The binder covers a mixed surface on the ribosomal silencing factor RsfS from Bacillota: a loop bearing tyrosine and isoleucine, a sheet where acidic and hydrophobic side chains lie together, and a helical stretch near the C terminus.

The target sequence is: MTLKEVIIAAIEEKKGANLTVCDFENQGYIVDAYLIADAPSIRQVAAIVDQIEESVKKAGYTIYRIEGGKESRWILVDCGDVVAHIFQTEERSVYQLERLWADACKQK

We start from this helical minibinder of 72 residues: SNFSGAEIARFRKKLNKVIKMVRATVAFNKKNPKGSEEIQKRAYRLFLGRFTDPVQKEIAARVILSLFGQLN

Structure prediction before any mutation:
Amino acid sequence: MTLKEVIIAAIEEKKGANLTVCDFENQGYIVDAYLIADAPSIRQVAAIVDQIEESVKKAGYTIYRIEGGKESRWILVDCGDVVAHIFQTEERSVYQLERLWADACKQK
Amino acid sequence: SNFSGAEIARFRKKLNKVIKMVRATVAFNKKNPKGSEEIQKRAYRLFLGRFTDPVQKEIAARVILSLFGQLN
């Protein structure tokens, strides 16, 4: 499985909502993709991130950095070529991160 | 610092890819100031993390911060 597929499966396993895939491969950007999802509680946000971390490591990929913890409403998981942004649902609407990259982003 | 020509070329190419994402972030933040500070902080840390050499990291940090500071 590709890194992107591993992370998508992890988000879906923990029932992340409104999964959005932002494909940057034709933009000359330092990151190949963002994966953006939300969940209704910070507990479920943390659970999704724990699943991403477990699945990415098990698949033999590297996690370079995680920004946020169990009380965060936005956790960023830097997996190198792919970065996951896991939001609490209301917090997602504050930043509208997928609109920043609107031309590259499609909801799955 | 003593970088070969190939190392300089790789650094510049990587930095240019970062600059493109920074400029897109700056343009968005100008139109959408709500939450822009946190978007900028997270972007800064993410993009800076692509540089491991201390000298390259310092140069990249100055370039990224300049773009955020000059365009905000």

All structures and changes in binding here are predictions, not measurements. Substitutions are always in the binder, and each mutant is compared with its parent, the best design up to that point.

## Mutant 1: Val18Pro + Leu46Asn

According to the structural model, Val18Pro + Leu46Asn greatly decreases binding. In the parent, Val18 in helix 1 rests on target Ile30, and Leu46 in helix 2 on target Tyr34, Asp78 and Val83. The mutant cannot be placed reliably. Proline may disrupt the helix, and asparagine may be too polar for its site.

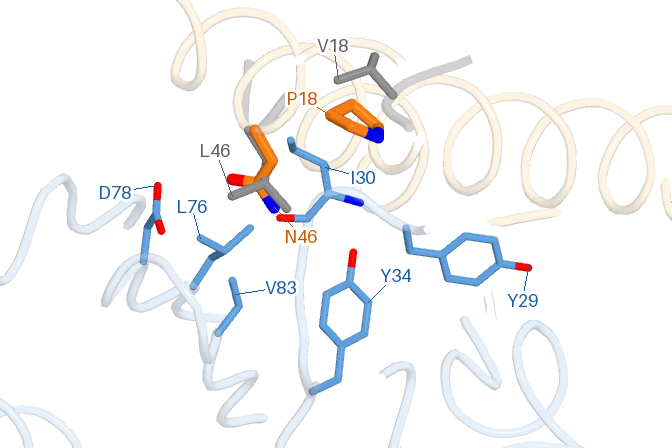
Val18Pro + Leu46Asn laid onto the parent's pose near target Ile30, Tyr34, Asp78 and Val83, with old side chains gray, new ones orange and target residues blue. The close-ups each come from a single predicted structure, whose polar contacts are dashed; the text goes by what most predictions agree on, which may be fewer bonds.

## Mutant 2: Asn29Leu

Carrying Asn29Leu, the binder is predicted to bind better. Neither side chain at this helix 1 position makes lasting contact with the target. Elsewhere, binder Arg42 gains packing against target Glu67, while binder Lys14 leaves target Ile30. Leucine's greater helix propensity may stabilize the binder. This mutant becomes the parent.

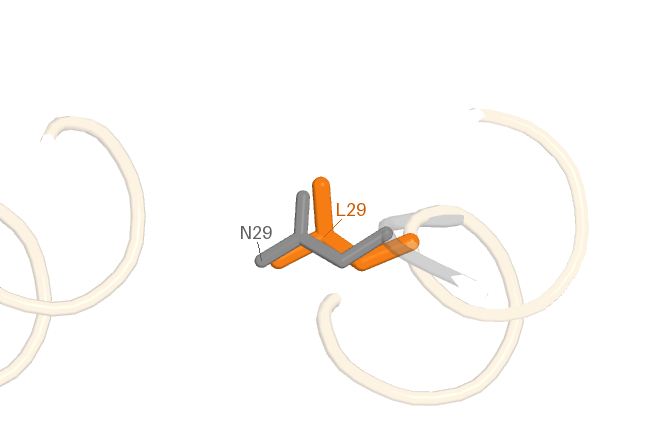
Asn29Leu, with no target residue close enough to draw.

## Mutant 3: Phe47Tyr + Arg50Lys

Consider Phe47Tyr + Arg50Lys, which worsens predicted binding. Both helix 2 positions still touch target Ile30, and Lys50 keeps the salt bridge to target Asp78 and the hydrogen bond to the backbone of target Gly80. Binder Lys14 regains target Ile30, but binder Arg42 loses its salt bridge to target Glu67. That loss may contribute, though neither substitution can be singled out.

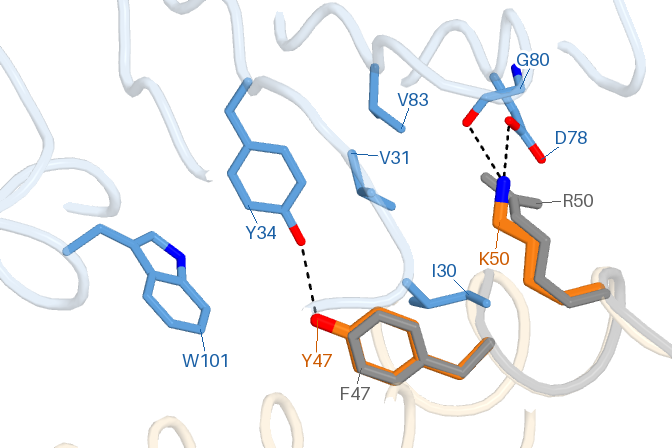
Phe47Tyr + Arg50Lys beside target Ile30, Asp78 and Gly80.

## Mutant 4: Lys34Glu

In the presence of Lys34Glu, modelled binding appears diminished. This loop position only grazes target Val94, before and after, so the contacts do not explain the cost of reversing its charge.

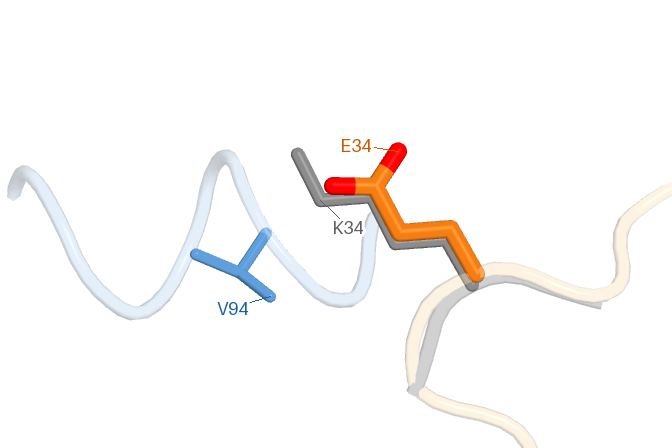
Lys34Glu beside target Val94.

## Mutant 5: Met21Gln + Ala27Asp

As for Met21Gln + Ala27Asp, computed binding suffers. Met21 in helix 1 nestles among target Phe24, Tyr29, Ile30, Val31 and Trp101. Glutamine hydrogen-bonds to the backbone of target Ile30 and Val31 but abandons Phe24 and Trp101, possibly a poor trade in a hydrophobic pocket. Binder position 27 has no stable target contact, yet could share the blame.

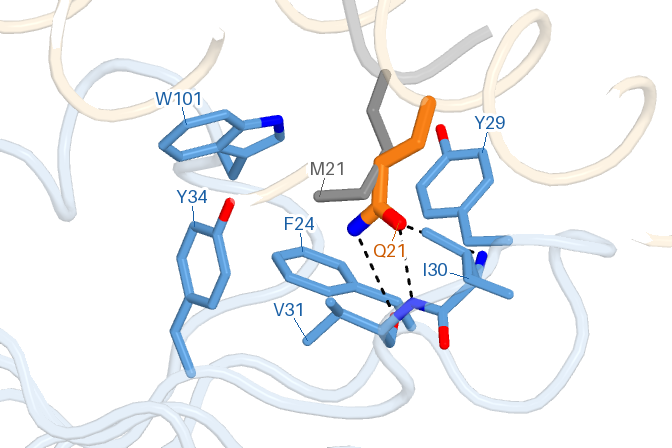
Met21Gln among target Phe24, Tyr29, Ile30, Val31 and Trp101.

## Mutant 6: Lys20Ser + Arg45Tyr

According to the model, Lys20Ser + Arg45Tyr decreases binding. Serine in helix 1 still meets target Tyr29. In helix 2, however, Arg45 forms a salt bridge with target Glu67, whereas tyrosine merely brushes Glu67 and nearby target Arg65. Binder Arg42 also loses target Leu76. The missing charge pair is a plausible cause.

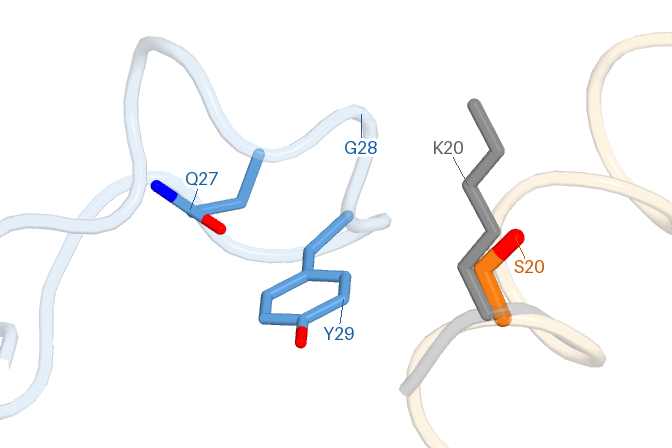
Lys20Ser beside target Gln27, Gly28 and Tyr29.

## Mutant 7: Lys17Leu + Ile39Val + Leu46Phe

Carrying Lys17Leu + Ile39Val + Leu46Phe, the binder is severely impaired in predicted binding. Lys17 in helix 1 ordinarily lies along target Gly28, Tyr29 and Ile30. In helix 2, Ile39 meets target Trp74 and Tyr95, and Leu46 sits on the target sheet. No dependable pose emerges. Phenylalanine may crowd the sheet, but the three effects cannot be separated.

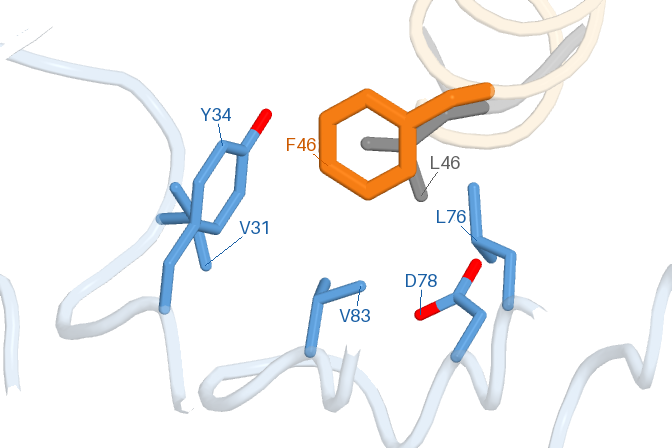
Leu46Phe with target Tyr34, Leu76, Asp78 and Val83.

## Mutant 8: Arg42Met

Consider Arg42Met, which greatly worsens computed binding. Arg42 in helix 2 hydrogen-bonds to the backbone of target Glu67 and Trp74 and forms a salt bridge with Glu67. Methionine preserves the packing against target Glu67, Trp74 and Leu76 but none of these polar bonds, suggesting that the guanidinium group is what counts.

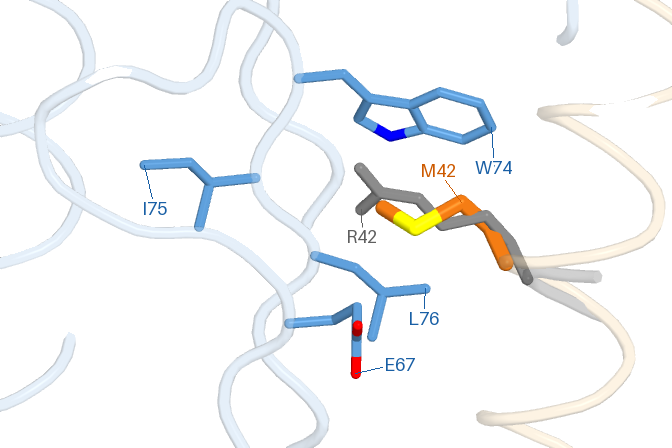
Arg42Met against target Glu67, Trp74 and Leu76.

## Mutant 9: Ser4Thr + Thr25Ile + Lys34Glu

In the presence of Ser4Thr + Thr25Ile + Lys34Glu, predicted binding appears enhanced. Thr25 in helix 1 hardly reaches target Leu100 and Trp101, whereas the larger, nonpolar isoleucine settles against both. It is the likeliest source of the gain, since binder loop position 4 has no lasting target contact and Lys34Glu, still grazing target Val94, is unfavorable alone. No mutant isolates Thr25Ile, however. All three substitutions pass into the new parent.

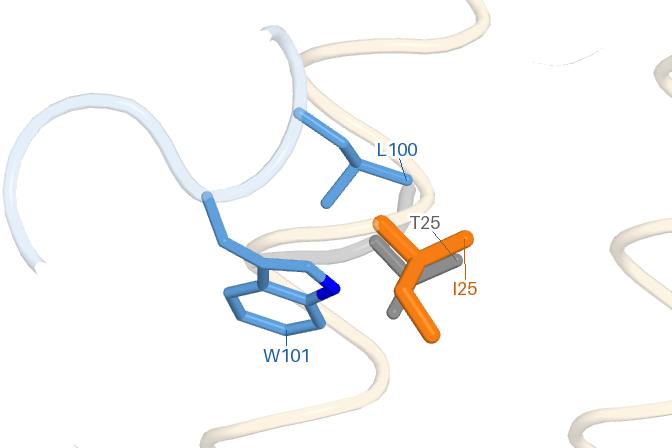
Thr25Ile beside target Leu100 and Trp101.

## Mutant 10: Gln70Glu

As for Gln70Glu, modelled binding is essentially unaffected. Neither side chain at this helix 3 position engages the target, which probably explains why the added charge matters little. The parent keeps Gln70.

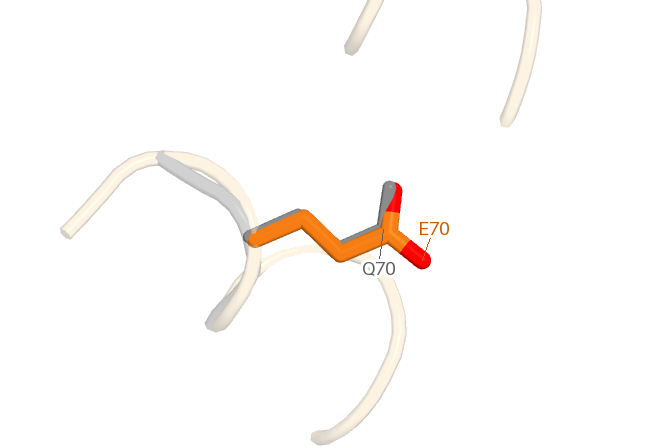
Gln70Glu, with no target residue near enough to show.

## Mutant 11: Met21Gly

According to the structural model, Met21Gly sharply decreases binding. Methionine's packing in the pocket shrinks to faint contact with target Tyr29 and Trp101, and binder Ile25 also loses target Trp101. Glycine presumably leaves a cavity and may loosen helix 1.

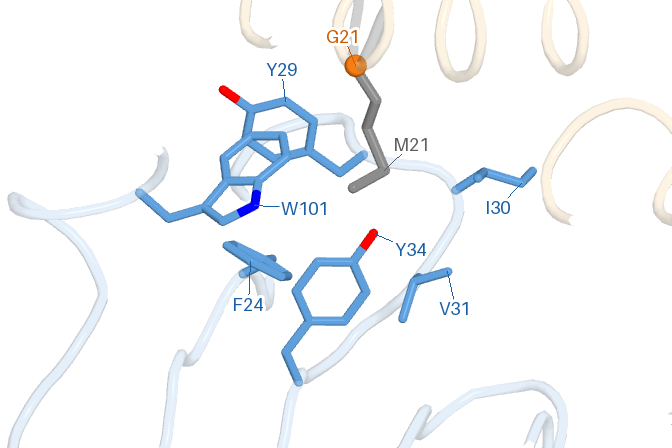
Met21Gly among target Phe24, Tyr29, Ile30 and Trp101.

## Mutant 12: Ile39Met + Arg42Ile

Carrying Ile39Met + Arg42Ile, the binder is expected to bind far worse. In the parent, Ile39 leans on target Tyr95 and Arg42 bonds to target Glu67 and Trp74, but the mutant's placement is uncertain. Isoleucine cannot make arginine's polar bonds, which echoes Arg42Met, though Ile39Met may add to the damage.

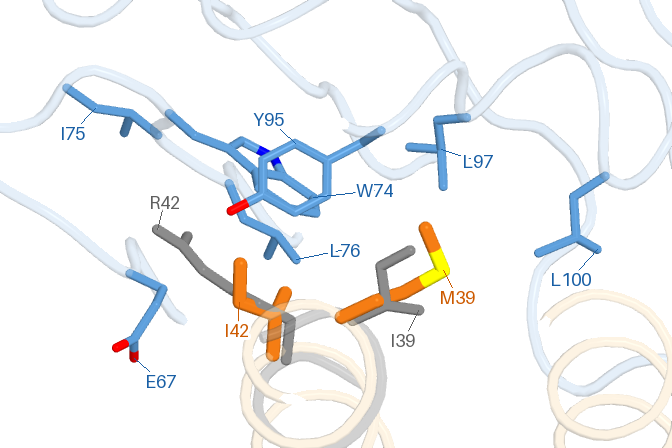
Ile39Met + Arg42Ile with target Glu67, Trp74, Leu76 and Tyr95.

## Mutant 13: Met21Thr

Consider Met21Thr, which greatly worsens predicted binding. Threonine retains target Tyr29, Ile30 and Trp101 and adds a hydrogen bond to the Ile30 backbone, but loses target Phe24 and Val31. As with glutamine, a polar bond seems not to repay lost hydrophobic packing.

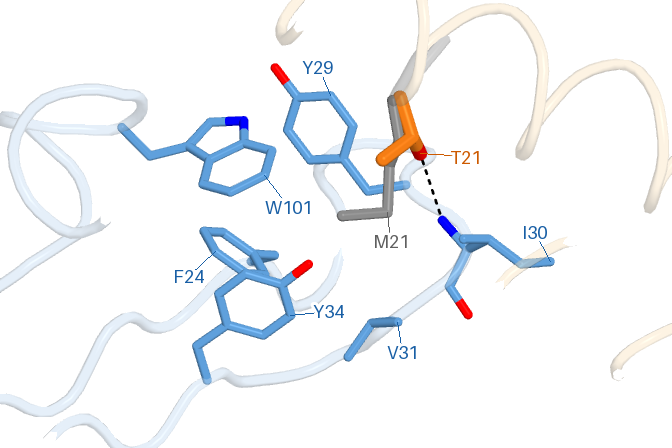
Met21Thr among target Phe24, Tyr29, Ile30, Val31 and Trp101.

## Mutant 14: Glu34Asp

In the presence of Glu34Asp, computed binding appears greatly diminished. Aspartate keeps the charge and is just one methylene shorter, yet no trustworthy pose results. The glancing contact of Glu34 with target Val94 cannot account for this, though the binder's loop may be conformationally sensitive.

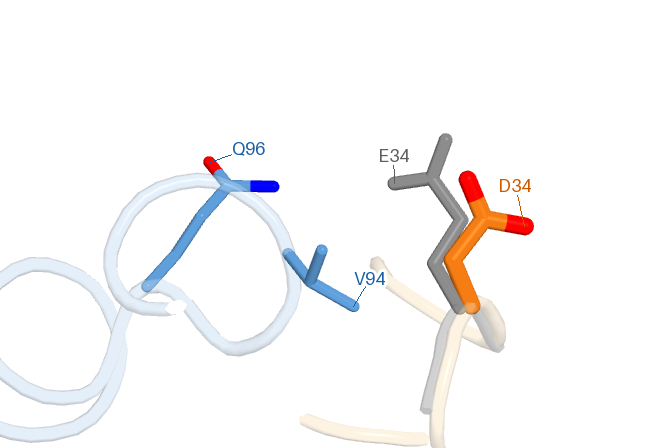
Glu34Asp laid onto the parent's pose, near target Val94 and Gln96.

## Mutant 15: Ile39Leu + Arg62Glu

As for Ile39Leu + Arg62Glu, predicted binding improves. Leucine rests on target Tyr95 just as isoleucine does, and position 62 in helix 3 stays out of steady contact. Binder Phe28 gains target Gln96. A subtly better fit or the altered charge could be responsible. This mutant becomes the parent.

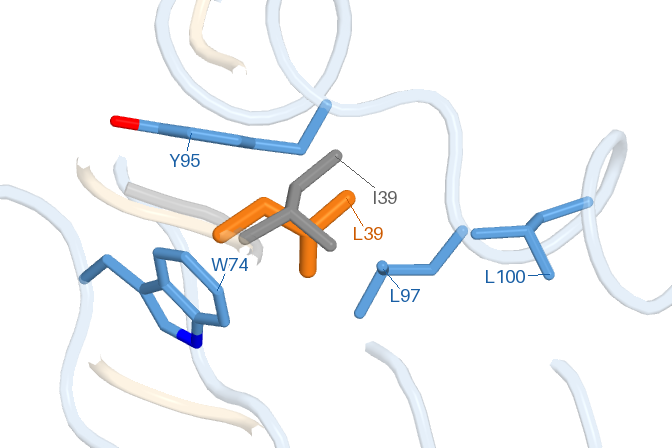
Ile39Leu near target Trp74, Tyr95, Leu97 and Leu100.

## Mutant 16: Arg42Tyr

According to the model, Arg42Tyr strongly decreases binding. Tyrosine still lies against target Glu67, Trp74 and Leu76 and bonds to the Trp74 backbone, but the bond to the Glu67 backbone disappears. A neutral hydroxyl apparently cannot replace a charged group with several hydrogen-bond donors.

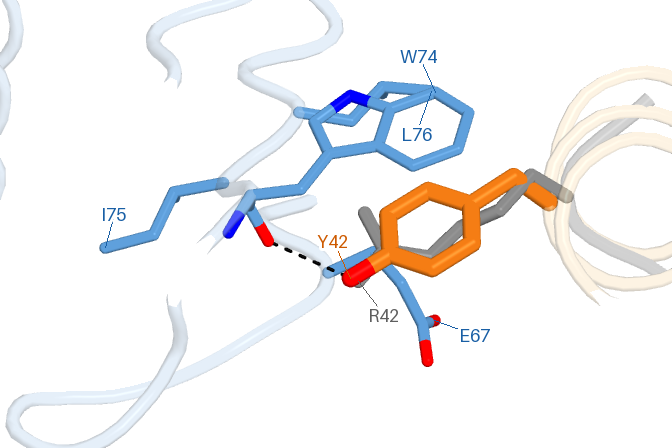
Arg42Tyr against target Glu67, Trp74 and Leu76.

## Mutant 17: Ala24Val + Arg42His + Arg50Met

Carrying Ala24Val + Arg42His + Arg50Met, the binder is greatly impaired in modelled binding. Valine in helix 1 keeps alanine's contact with target Trp101. His42 retains only packing against target Trp74, and Met50 holds target Ile30 while giving up the bonds to target Asp78 and Gly80. Stripping polar bonds from both helix 2 sites probably drives the decline.

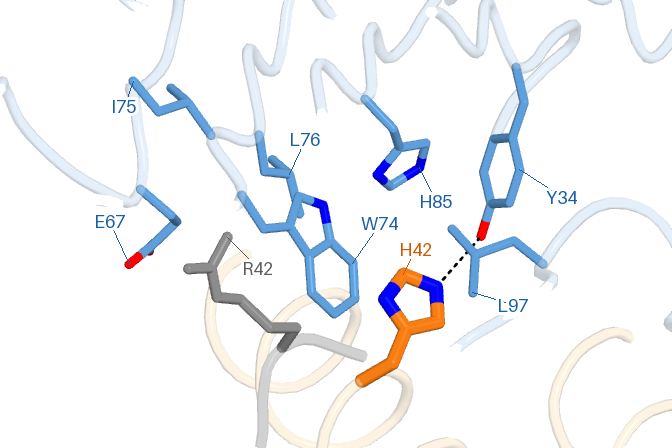
Arg42His near target Glu67, Trp74, Leu76 and His85.

## Mutant 18: Met21Phe

Consider Met21Phe, which makes predicted binding much worse. The ring keeps target Phe24, Tyr29 and Trp101 but exchanges target Ile30 for Tyr34, which binder Leu46 now loses. Hydrophobicity alone seems insufficient: a rigid ring probably fits this pocket less well than a slender, flexible chain.

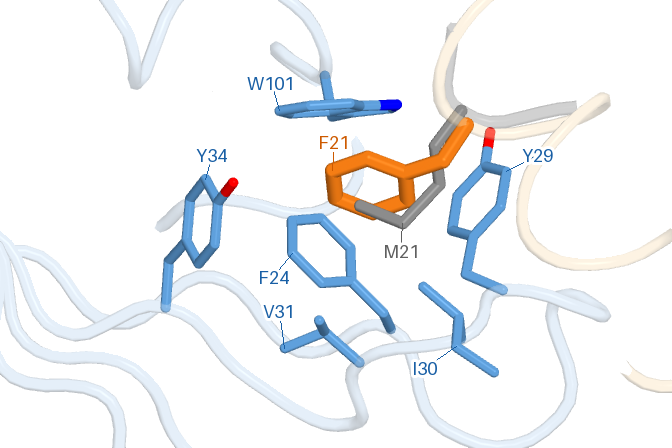
Met21Phe among target Phe24, Tyr29, Ile30, Tyr34 and Trp101.

## Mutant 19: Val18Tyr

In the presence of Val18Tyr, computed binding appears much diminished. Tyrosine still touches target Ile30, but binder Lys14, Phe28 and Leu39 lose target Ile30, Gln96 and Tyr95, respectively. Such scattered losses suggest that the bulky ring shifts the whole binder.

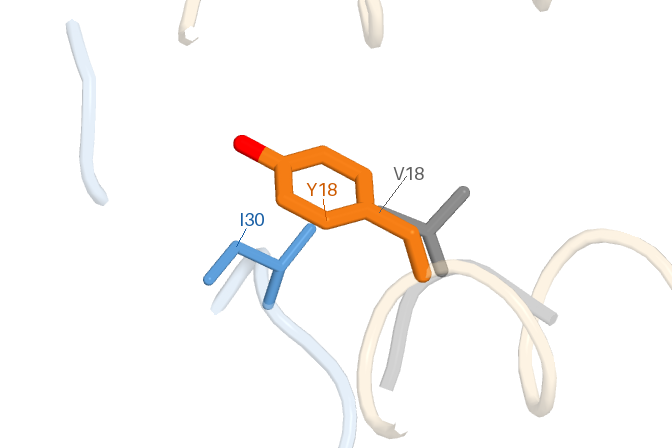
Val18Tyr beside target Ile30.

## What the target wants

The best design overall is mutant 15, which carries Ser4Thr + Thr25Ile + Asn29Leu + Lys34Glu + Ile39Leu + Arg62Glu. It is predicted to bind far better than the starting design, through a confidently modelled interface.

Its sequence is: SNFTGAEIARFRKKLNKVIKMVRAIVAFLKKNPEGSEELQKRAYRLFLGRFTDPVQKEIAAEVILSLFGQLN

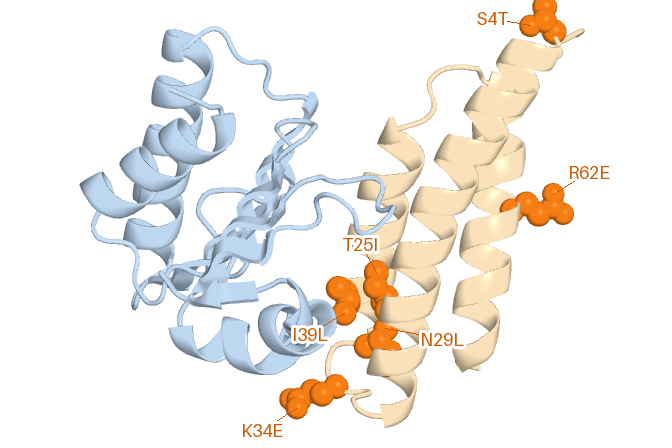
The final complex, with the target pale blue, the binder pale orange and side chains that differ from the start as orange spheres.

On binder helix 1, the predictions favor hydrophobic side chains of well-matched size: flexible Met21 between the target loop and target Trp101, compact Val18 against target Ile30, and probably Ile25 against target Leu100 and Trp101. On helix 2, they favor Arg42 for its bonds to the backbone of target Glu67 and Trp74. Combined substitutions give weaker support to binder Arg45 and Arg50 opposite target Glu67 and Asp78, and to leucines at binder positions 39 and 46, on target Tyr95 and the sheet. Positions with little or no contact matter too, as binder Leu29 is preferred to asparagine and Glu34 to aspartate.

The predictions argue against replacing Arg42, putting tyrosine at position 18, or making position 21 smaller, polar or aromatic. Packing alone does not seem to satisfy the target's polar sites, nor do hydrogen bonds seem to make up for a poorly filled hydrophobic pocket.